The target is the biotin carboxyl carrier protein of acetyl-CoA carboxylase from Bacillota.

Target sequence (residues cited without a prefix): MDTAKIKEIISIFESSTLSSMHLEADDMKITLKKEGSAAVSAPLSISVPTPEAAVPVLEQPAQPAAQGDAVRSPLVGTFYAAPGAGAKPYVEVGSTVKEGDILCIIEAMKVMNEIHAPRAGVIKEIRVKDGDMVQFDEELMVIGD

Starting antibody Fv (heavy chain H: and light chain L:, each numbered sequentially): VH: QVQLQESGPGLVKPSETLSLTCTVSGFSVSSNVLHWVRQAPGKGLEWLGVIYIDGDTNYNTPFTSRLTISVDTSKNQFSLKLSSVTAADTAVYYCARERPYALEHWGQGTLVTVSS VL: EIVLTQSPDFQSVTPKEKVTITCRASQSVDKWLHWYQQKPDQSPKLLIKHATILMSGIPSRFSGSGSGTDFTLTINSLEAEDAATYYCQQTKDGIFTFGQGTKLEIK

The predicted pose of the binder on its target:
Amino acid sequence: MDTAKIKEIISIFESSTLSSMHLEADDMKITLKKEGSAAVSAPLSISVPTPEAAVPVLEQPAQPAAQGDAVRSPLVGTFYAAPGAGAKPYVEVGSTVKEGDILCIIEAMKVMNEIHAPRAGVIKEIRVKDGDMVQFDEELMVIGD
Amino acid sequence: QVQLQESGPGLVKPSETLSLTCTVSGFSVSSNVLHWVRQAPGKGLEWLGVIYIDGDTNYNTPFTSRLTISVDTSKNQFSLKLSSVTAADTAVYYCARERPYALEHWGQGTLVTVSS
Amino acid sequence: EIVLTQSPDFQSVTPKEKVTITCRASQSVDKWLHWYQQKPDQSPKLLIKHATILMSGIPSRFSGSGSGTDFTLTINSLEAEDAATYYCQQTKDGIFTFGQGTKLEIK
């Protein structure tokens, strides 16, 4: 499959008001969903291009997201912050991590998936709670400097 | 493939220390959360304690002064010591592995009788 | 300490009928309640975790419901092999506790 065409399809989906898209071609099936996840359905209107002047910030809230790199779930499953009930979590806000450190577990279909830090840094934010169901590509936490 | 097996003396004298070992296969004791549970004959399950991956332990309140749970990484085993036993400590003892946040894998259990 | 009280302590039930076992916690355990089955002379077996999640290999006639303080284990269309003692367990805080058990016999 041509990687450039896949990127183009993703770009089209990102620019559209669609919340999901399913494509089948030959022996491949691709399903795309916006955001992620947890239904955070960013209000679609965000995908609206700038009207006339820059539509600066819909960044409403609390989004200091620019403070680091998001760690995203690679699959749909249940989030666990700790290796056991009553144990210290793998990380907390303010924890220093190294690349490869275990951050959490995502359980899907009987399989426990360890999520490892993609790089060294400090945990700036944890966006999910123990036992939450998380979606593919959902932001779990933020690693900054 | 995951297996846990309790072993130790089946008879212990009152006032002595009950010592059991759980030998595991299919996983490493150093990367898992491990528990001991017991069941007196004809009675219900009683949780004794847990050892976490970092070596911290937490014990059920009645046992805090008598119970020690420890890990031997080189033998892939973890153990229980219960001091100053009485006949009330006669039970089947189980070791178990937690998979967040429930006891998913259990040993077959071993009966320990406390008697003179 | 969180005390779990099961009801009933004992139940004798006709095959194919529905069985309901309850577990009540003395304070909220959120969804951190689990159900185990123990047959005579066997180790406990995890049936349901987190109140509602059926473990792999467990028949679909078993289900769990509830949150907070009131939880239910349901067995639809009871089979003879379901004769066992059933325990709830909470893992909310650092001291874990079991209910006293519910013994289930088949008529």
């Amino acid at each position: 499959m041509d990687t450039a065409k896949i990127k183009e399809i993703i770009s089209i989906f990102e620019s559209s008001t669609l919340s999901s898209m399913h494509l089948e071609a030959d022996d491949m099936k691709i399903t795309l969903k916006k955001e992620g996840s947890a239904a955070v359905s960013a209000p679609l209107s965000i995908s609206v291009p700038t009207p006339e002047a820059a539509v600066p910030v819909l960044e409403q809230p609390a989004q200091p997201a620019a403070q680091g790199d998001a760690v995203r779930s690679p699959l749909v499953g249940t989030f666990y912050a700790a290796p056991g009930a009553g144990a210290k979590p793998y990380v907390e806000v303010g924890s220093t991590v190294k690349e490869g450190d275990i951050l959490c577990i995502i359980e899907a279909m009987k399989v426990m998936n360890e999520i490892h830090a993609p790089r060294a840094g400090v945990i700036k934010e944890i966006r999910v709670k123990d036992g939450d169901m998380v979606q593919f590509d959902e932001e779990l936490m933020v690693i900054g400097d | 493939q995951v297996q846990l097996q309790e072993s130790g003396p089946g008879l212990v004298k009152p006032s002595e220390t009950l010592s059991l070992t759980c030998t595991v296969s299919g996983f490493s004791v150093s990367s898992n959360v491990l528990h001991w549970v017991r069941q007196a004959p004809g009675k219900g399950l009683e949780w004794l304690g847990v050892i976490y991956i970092d070596g911290d332990t937490n014990y059920n309140t009645p046992f805090t002064s008598r119970l020690t749970i420890s890990v031997d990484t080189s033998k892939n085993q973890f153990s229980l010591k219960l001091s100053s036993v009485t006949a009330a400590d006669t039970a089947v003892y189980y070791c178990a592995r937690e998979r967040p946040y429930a006891l998913e894998h259990w040993g077959q259990g071993t009966l320990v009788t406390v008697s003179s | 300490e969180i005390v779990l009280t099961q009801s009933p302590d004992f139940q004798s039930v006709t095959p194919k009928e529905k069985v309901t076992i309850t577990c009540r916690a003395s304070q909220s355990v959120d969804k951190w309640l689990h159900w185990y089955q123990q047959k005579p002379d066997q180790s406990p077996k995890l049936l349901i975790k987190h109140a509602t999640i059926l473990m792999s290999g467990i028949p679909s006639r078993f289900s769990g419901s509830g949150s907070g303080t009131d939880f239910t284990l349901t067995i639809n269309s009871l089979e003879a092999e379901d004769a066992a003692t059933y325990y709830c367990q909470q893992t909310k805080d650092g001291i874990f506790t079991f209910g006293q058990g519910t013994k289930l016999e088949i008529k």

Every structure and outcome here is a computed prediction, and none comes from measurement.

Trial 1. Grafting H:R99I+L:F96L onto the starting design improves its predicted grip on the target, and the variant becomes the reference, the best design so far. In CDR-H3, H:R99 lies against M112, whereas isoleucine also reaches E107 and K110, plausibly suiting the hydrocarbon stems of their side chains. In CDR-L3, leucine keeps the phenylalanine's contact with A85. The binder shifts, losing packing against P83 and a hydrogen bond to G131, while H:Y52 meets G84, H:E98 settles against A85 and H:R97 hydrogen-bonds to the K110 backbone. Either substitution could be responsible.

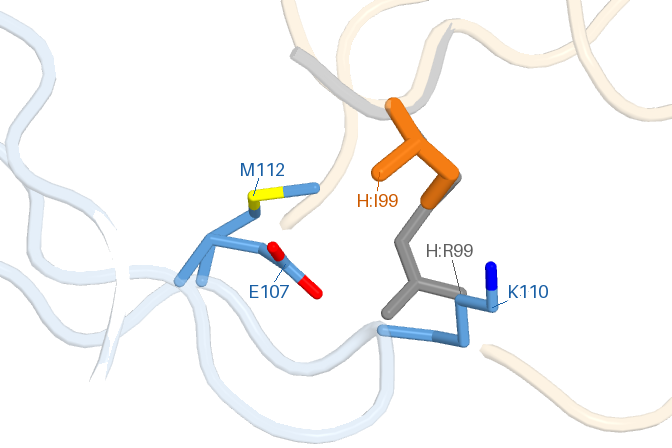
H:R99I beside target E107, K110 and M112, with the old side chain gray, the new one orange and target residues blue. Dashes in these pictures mark polar contacts in a single prediction; a bond that most other predictions lack is treated as absent in the text.

Trial 2. When H:P100F+L:W32R is modeled, the complex is greatly destabilized. In the reference, H:P100 of CDR-H3 rests against Y80 and M112, its backbone hydrogen-bonded to Y80, and L:W32 of CDR-L1 covers D130. The variant cannot be placed reliably, so its contacts are unknown. Phenylalanine may be too bulky for the proline's space, although losing the tryptophan ring could also matter.

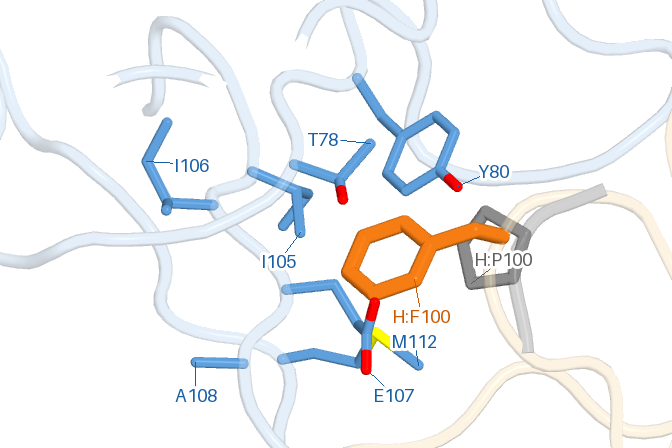
H:P100F overlaid on the reference pose, near target Y80, E107 and M112.

Trial 3. With H:I53K+L:G94T, predicted affinity increases, and both substitutions enter the reference. In CDR-H2, H:I53 only grazes E114, while the longer, positively charged lysine forms a salt bridge with it. Position L:94 in CDR-L3 hardly reaches G86 as either glycine or threonine. The new charge pair is the likelier explanation, though this trial does not isolate it.

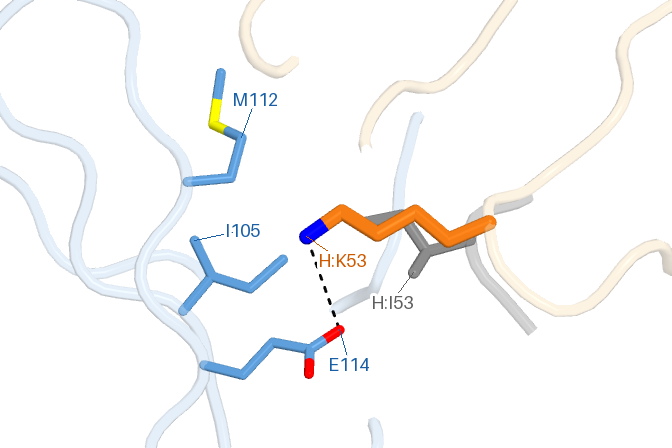
H:I53K with target I105, M112 and E114.

Trial 4. Put simply, H:V33M+H:E104D is expected to make the binder stick far less tightly. Methionine in CDR-H1 presses against P83 and G84, which valine only brushes. In CDR-H3, H:E104 lies against K110 and forms a salt bridge with it, but aspartate has no lasting target contact. It carries the same charge on a shorter side chain, so reach may be the problem. H:R97 and H:I99 also let go of K110, and H:Y101 loses its hydrogen bond to the A81 backbone.

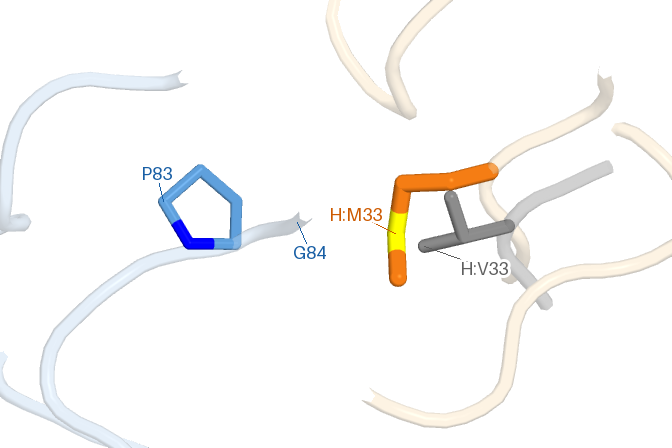
H:V33M beside target P83 and G84.

Trial 5. Grafting H:I99R+H:Y101L onto the reference greatly loosens its predicted grip. These CDR-H3 substitutions remove the isoleucine lying against E107, K110 and M112, along with a deeply engaged tyrosine. H:Y101 nestles among Y80, A82, G84, A85 and D130, and hydrogen-bonds to D130 and the backbone of A81 and A82. Leucine has neither its flat ring nor its hydroxyl, a plausible cost, but no dependable structure emerges to confirm this.

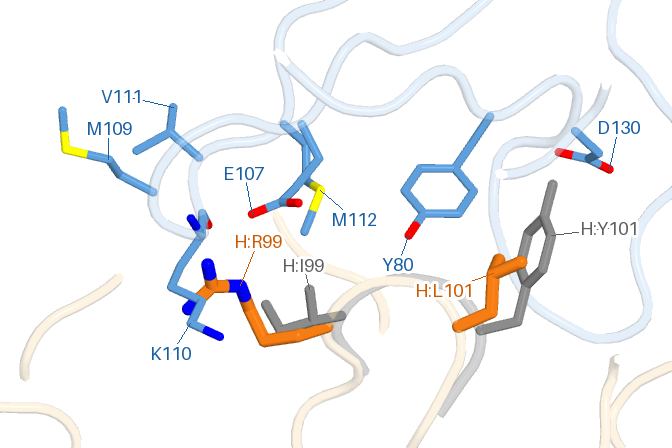
H:I99R+H:Y101L overlaid on the reference pose, with target residues including Y80, E107, K110, M112 and D130.

Trial 6. When H:K53H+L:W32R is modeled, the complex is strongly destabilized. Histidine, shorter than lysine and mostly neutral, trades the E114 salt bridge for a hydrogen bond to Y90. Arginine at L:32 replaces the tryptophan's packing against D130 with a salt bridge. That charge pair apparently cannot repay what is lost, and both variants carrying L:W32R so far fare badly.

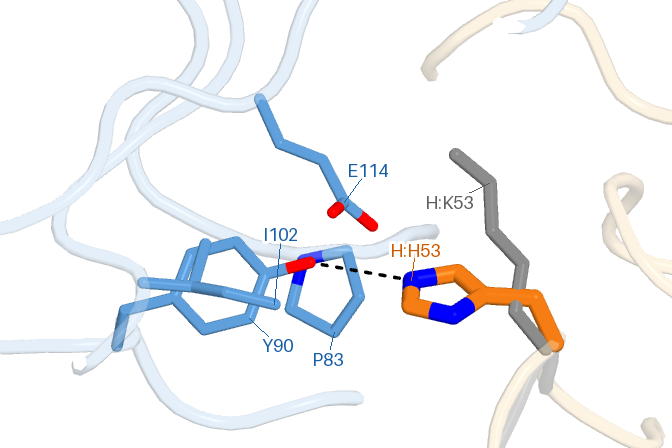
H:K53H among target P83, Y90, I102 and E114.

Trial 7. With H:Y52F+H:E98F, affinity is predicted to fall sharply. In the reference, H:Y52 of CDR-H2 lies against G84 and A87 and hydrogen-bonds to the backbone of A85 and A87. H:E98 of CDR-H3 touches G84 and A85 and also bonds to the A85 backbone. Phenylalanine side chains cannot make these bonds, which may leave the target loop without polar partners. The variant's own binding geometry is uncertain.

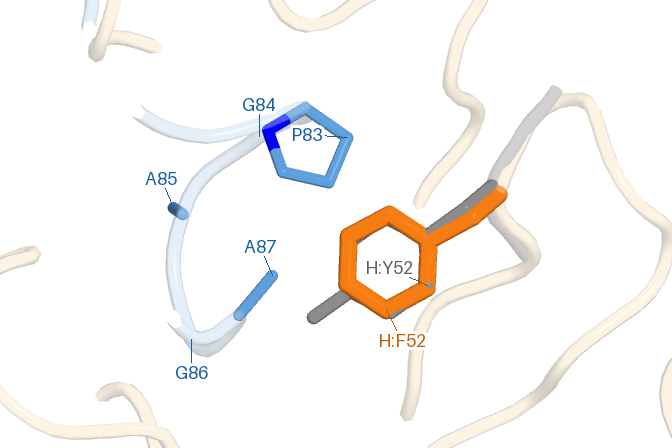
H:Y52F overlaid on the reference pose, along target residues P83 to A87.

Trial 8. In short, H:N58W+H:Y101F makes the modeled binder hold on much less tightly. H:N58 in CDR-H2 only skims G86, and tryptophan adds considerable bulk there. Phenylalanine at H:101 keeps the ring but drops the hydroxyl, and with it the side chain's ability to hydrogen-bond near A81, A82 and D130. Without a trustworthy pose, crowding and lost hydrogen bonds both remain possible causes.

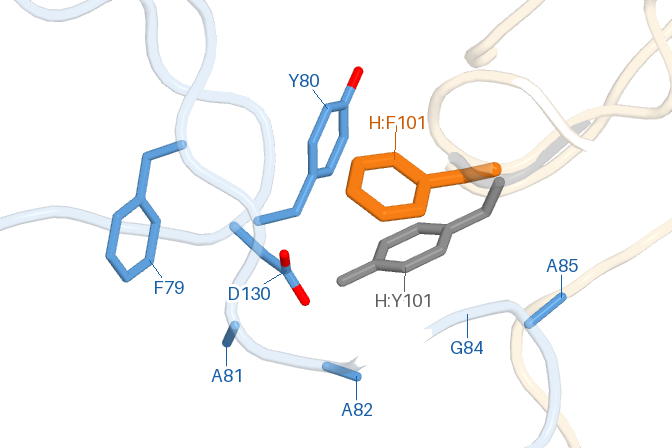
H:Y101F overlaid on the reference pose, near target Y80, A81, A82 and D130.

Trial 9. Adding H:V33I+H:V50E to the reference weakens its computed grip severely. Isoleucine turns the valine's glancing contact with P83 and G84 into real packing. In CDR-H2, H:V50 lightly touches A85, and glutamate lightly touches A85 and G86. The contacts alone do not explain the loss. An unpaired charge beside the target backbone may be costly, or a larger H:33 may crowd the loop, which would also fit trial 4.

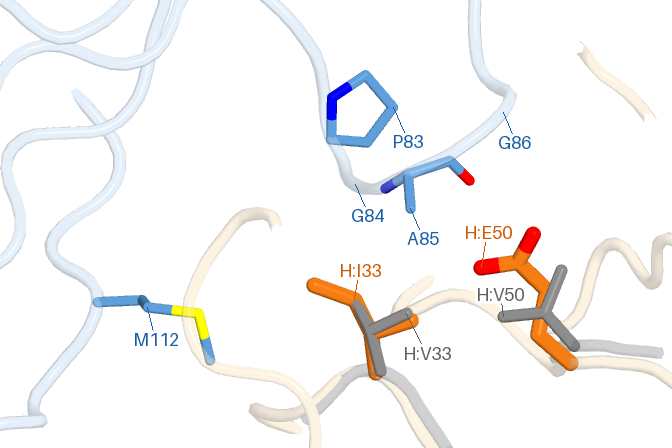
H:V33I+H:V50E with target P83, G84, A85, G86 and M112.

Trial 10. When L:M55L+L:T94G is modeled, the complex is essentially unaffected, and the reference stays as it is. Position L:55 in CDR-L2 remains at the fringe of K110, and L:94 at the fringe of G86. Restoring glycine at no evident cost supports the inference that H:I53K supplies the gain in trial 3.

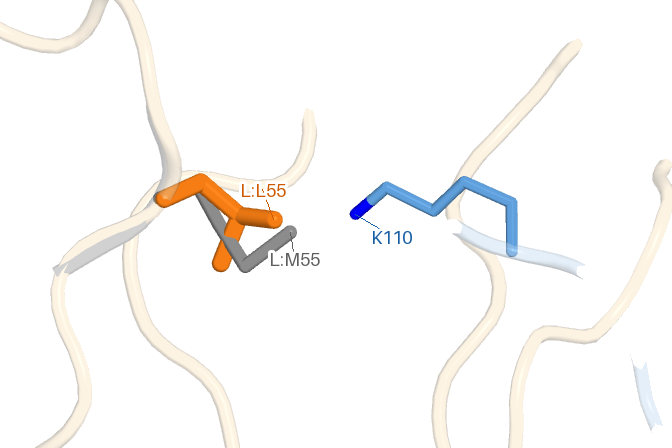
L:M55L beside target K110.

Trial 11. With H:K53N+L:M55V, affinity is expected to decrease. Asparagine still reaches E114, but through a hydrogen bond in place of the salt bridge. The shorter valine at L:55 loses the faint contact with K110, while H:V33 closes in on G84. Together with trials 3 and 6, this suggests that H:53 benefits from a positive charge more than from polarity alone.

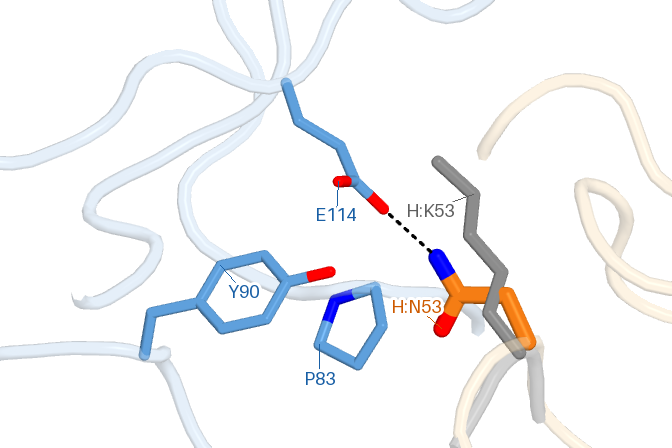
H:K53N with target P83, Y90 and E114.

Trial 12. Put simply, H:S31N+H:N32Y+H:V33P+H:P100G is predicted to make the binder stick more tightly, and all four substitutions join the reference. In CDR-H1, H:S31 and H:N32 have no persistent target contacts. Now H:N31 brushes M112, while H:Y32 lies against M112 and hydrogen-bonds to the K110 backbone, a bond that H:R97 gives up. Tyrosine plausibly suits this spot by offering a ring to the methionine and a hydroxyl to the backbone.

Proline at H:33 stays as lightly engaged with P83 and G84 as valine. Glycine at H:100 loses the hydrogen bond to Y80 and only grazes Y80 and M112. Proline is therefore dispensable there in this setting, though the gain belongs to the set as a whole.

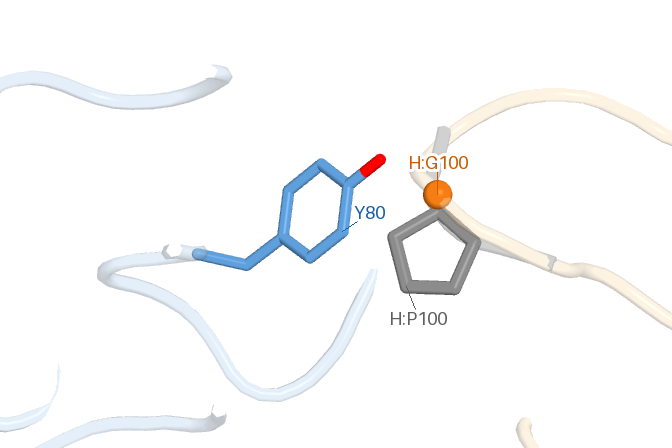
H:P100G beside target Y80.

Trial 13. Grafting H:I99E+L:L96T onto the reference loosens its predicted grip drastically. Where isoleucine rests against E107 and K110, glutamate brings a negative charge close to E107, probably repelling it. The smaller, polar threonine at L:96 loses the leucine's contact with A85. The binder shifts, bringing L:K31 and L:W32 against G131, while H:E104 no longer packs against K110.

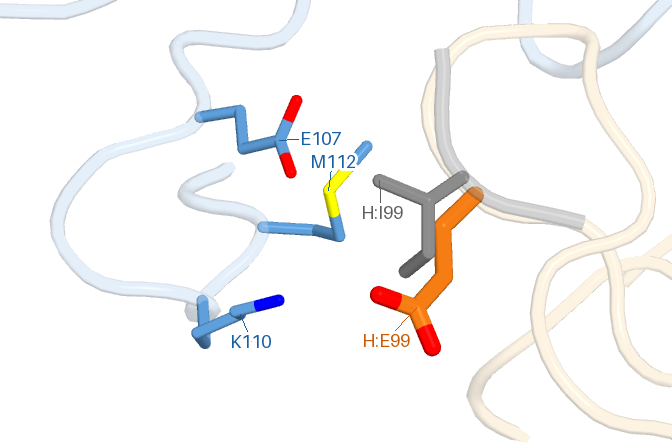
H:I99E with target E107, K110 and M112.

Trial 14. When H:I99G+H:G100P+H:Y101F+L:T91V is modeled, the complex is heavily destabilized. Glycine removes the side chain lying against E107 and K110, proline returns beside Y80, and H:101 again loses its hydroxyl. In CDR-L3, valine replaces a threonine that touches A85, keeping the shape but not the polarity. No reliable pose is available to apportion the loss, although every variant lacking H:Y101 fares very poorly.

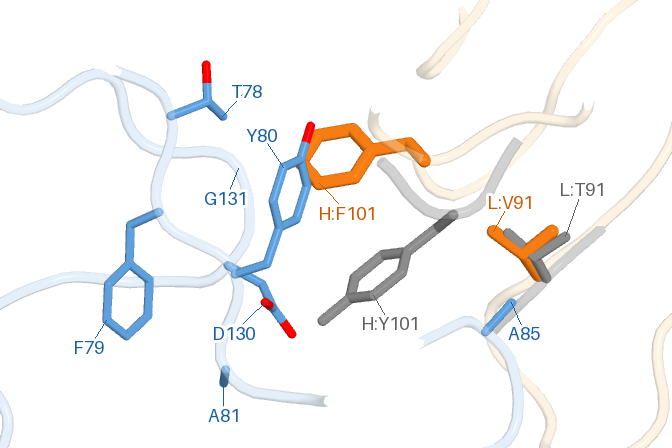
H:Y101F+L:T91V overlaid on the reference pose, near target Y80, A81, A85 and D130.

The best design overall is the reference from trial 12, predicted to bind far better than the start. It carries H:S31N+H:N32Y+H:V33P+H:I53K+H:R99I+H:P100G+L:G94T+L:F96L.

Final sequence: VH: QVQLQESGPGLVKPSETLSLTCTVSGFSVSNYPLHWVRQAPGKGLEWLGVIYKDGDTNYNTPFTSRLTISVDTSKNQFSLKLSSVTAADTAVYYCAREIGYALEHWGQGTLVTVSS VL: EIVLTQSPDFQSVTPKEKVTITCRASQSVDKWLHWYQQKPDQSPKLLIKHATILMSGIPSRFSGSGSGTDFTLTINSLEAEDAATYYCQQTKDTILTFGQGTKLEIK

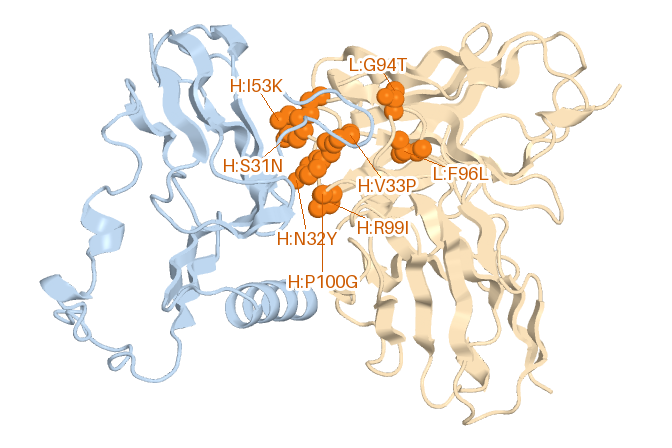
The final complex, with the target pale blue, the binder pale orange and side chains that differ from the start as orange spheres.

Because substitutions always come in groups here, preferences at single positions are inferences. Along the target stretch from Y80 to A87, the predictions favor side chains that both pack and hydrogen-bond to backbone: tyrosine at H:101, which also bonds to D130, tyrosine at H:52 and glutamate at H:98. The light chain supports them with L:T91 and L:L96 against A85, L:H50 against Y80 and L:W32 against D130.

From E107 to E114, the predictions favor a nonpolar isoleucine at H:99, tyrosine at H:32 for M112 and the K110 backbone, and complementary charges with enough reach, namely H:K53 for E114 and H:E104 for K110. Positions L:55 and L:94 appear to tolerate modest changes. The predictions disfavor variants that strip polar groups from H:52, H:98 or H:101, add bulk at H:33 or H:100, put an acid at H:99 or H:50, shorten H:E104, neutralize H:K53 or replace L:W32 with arginine.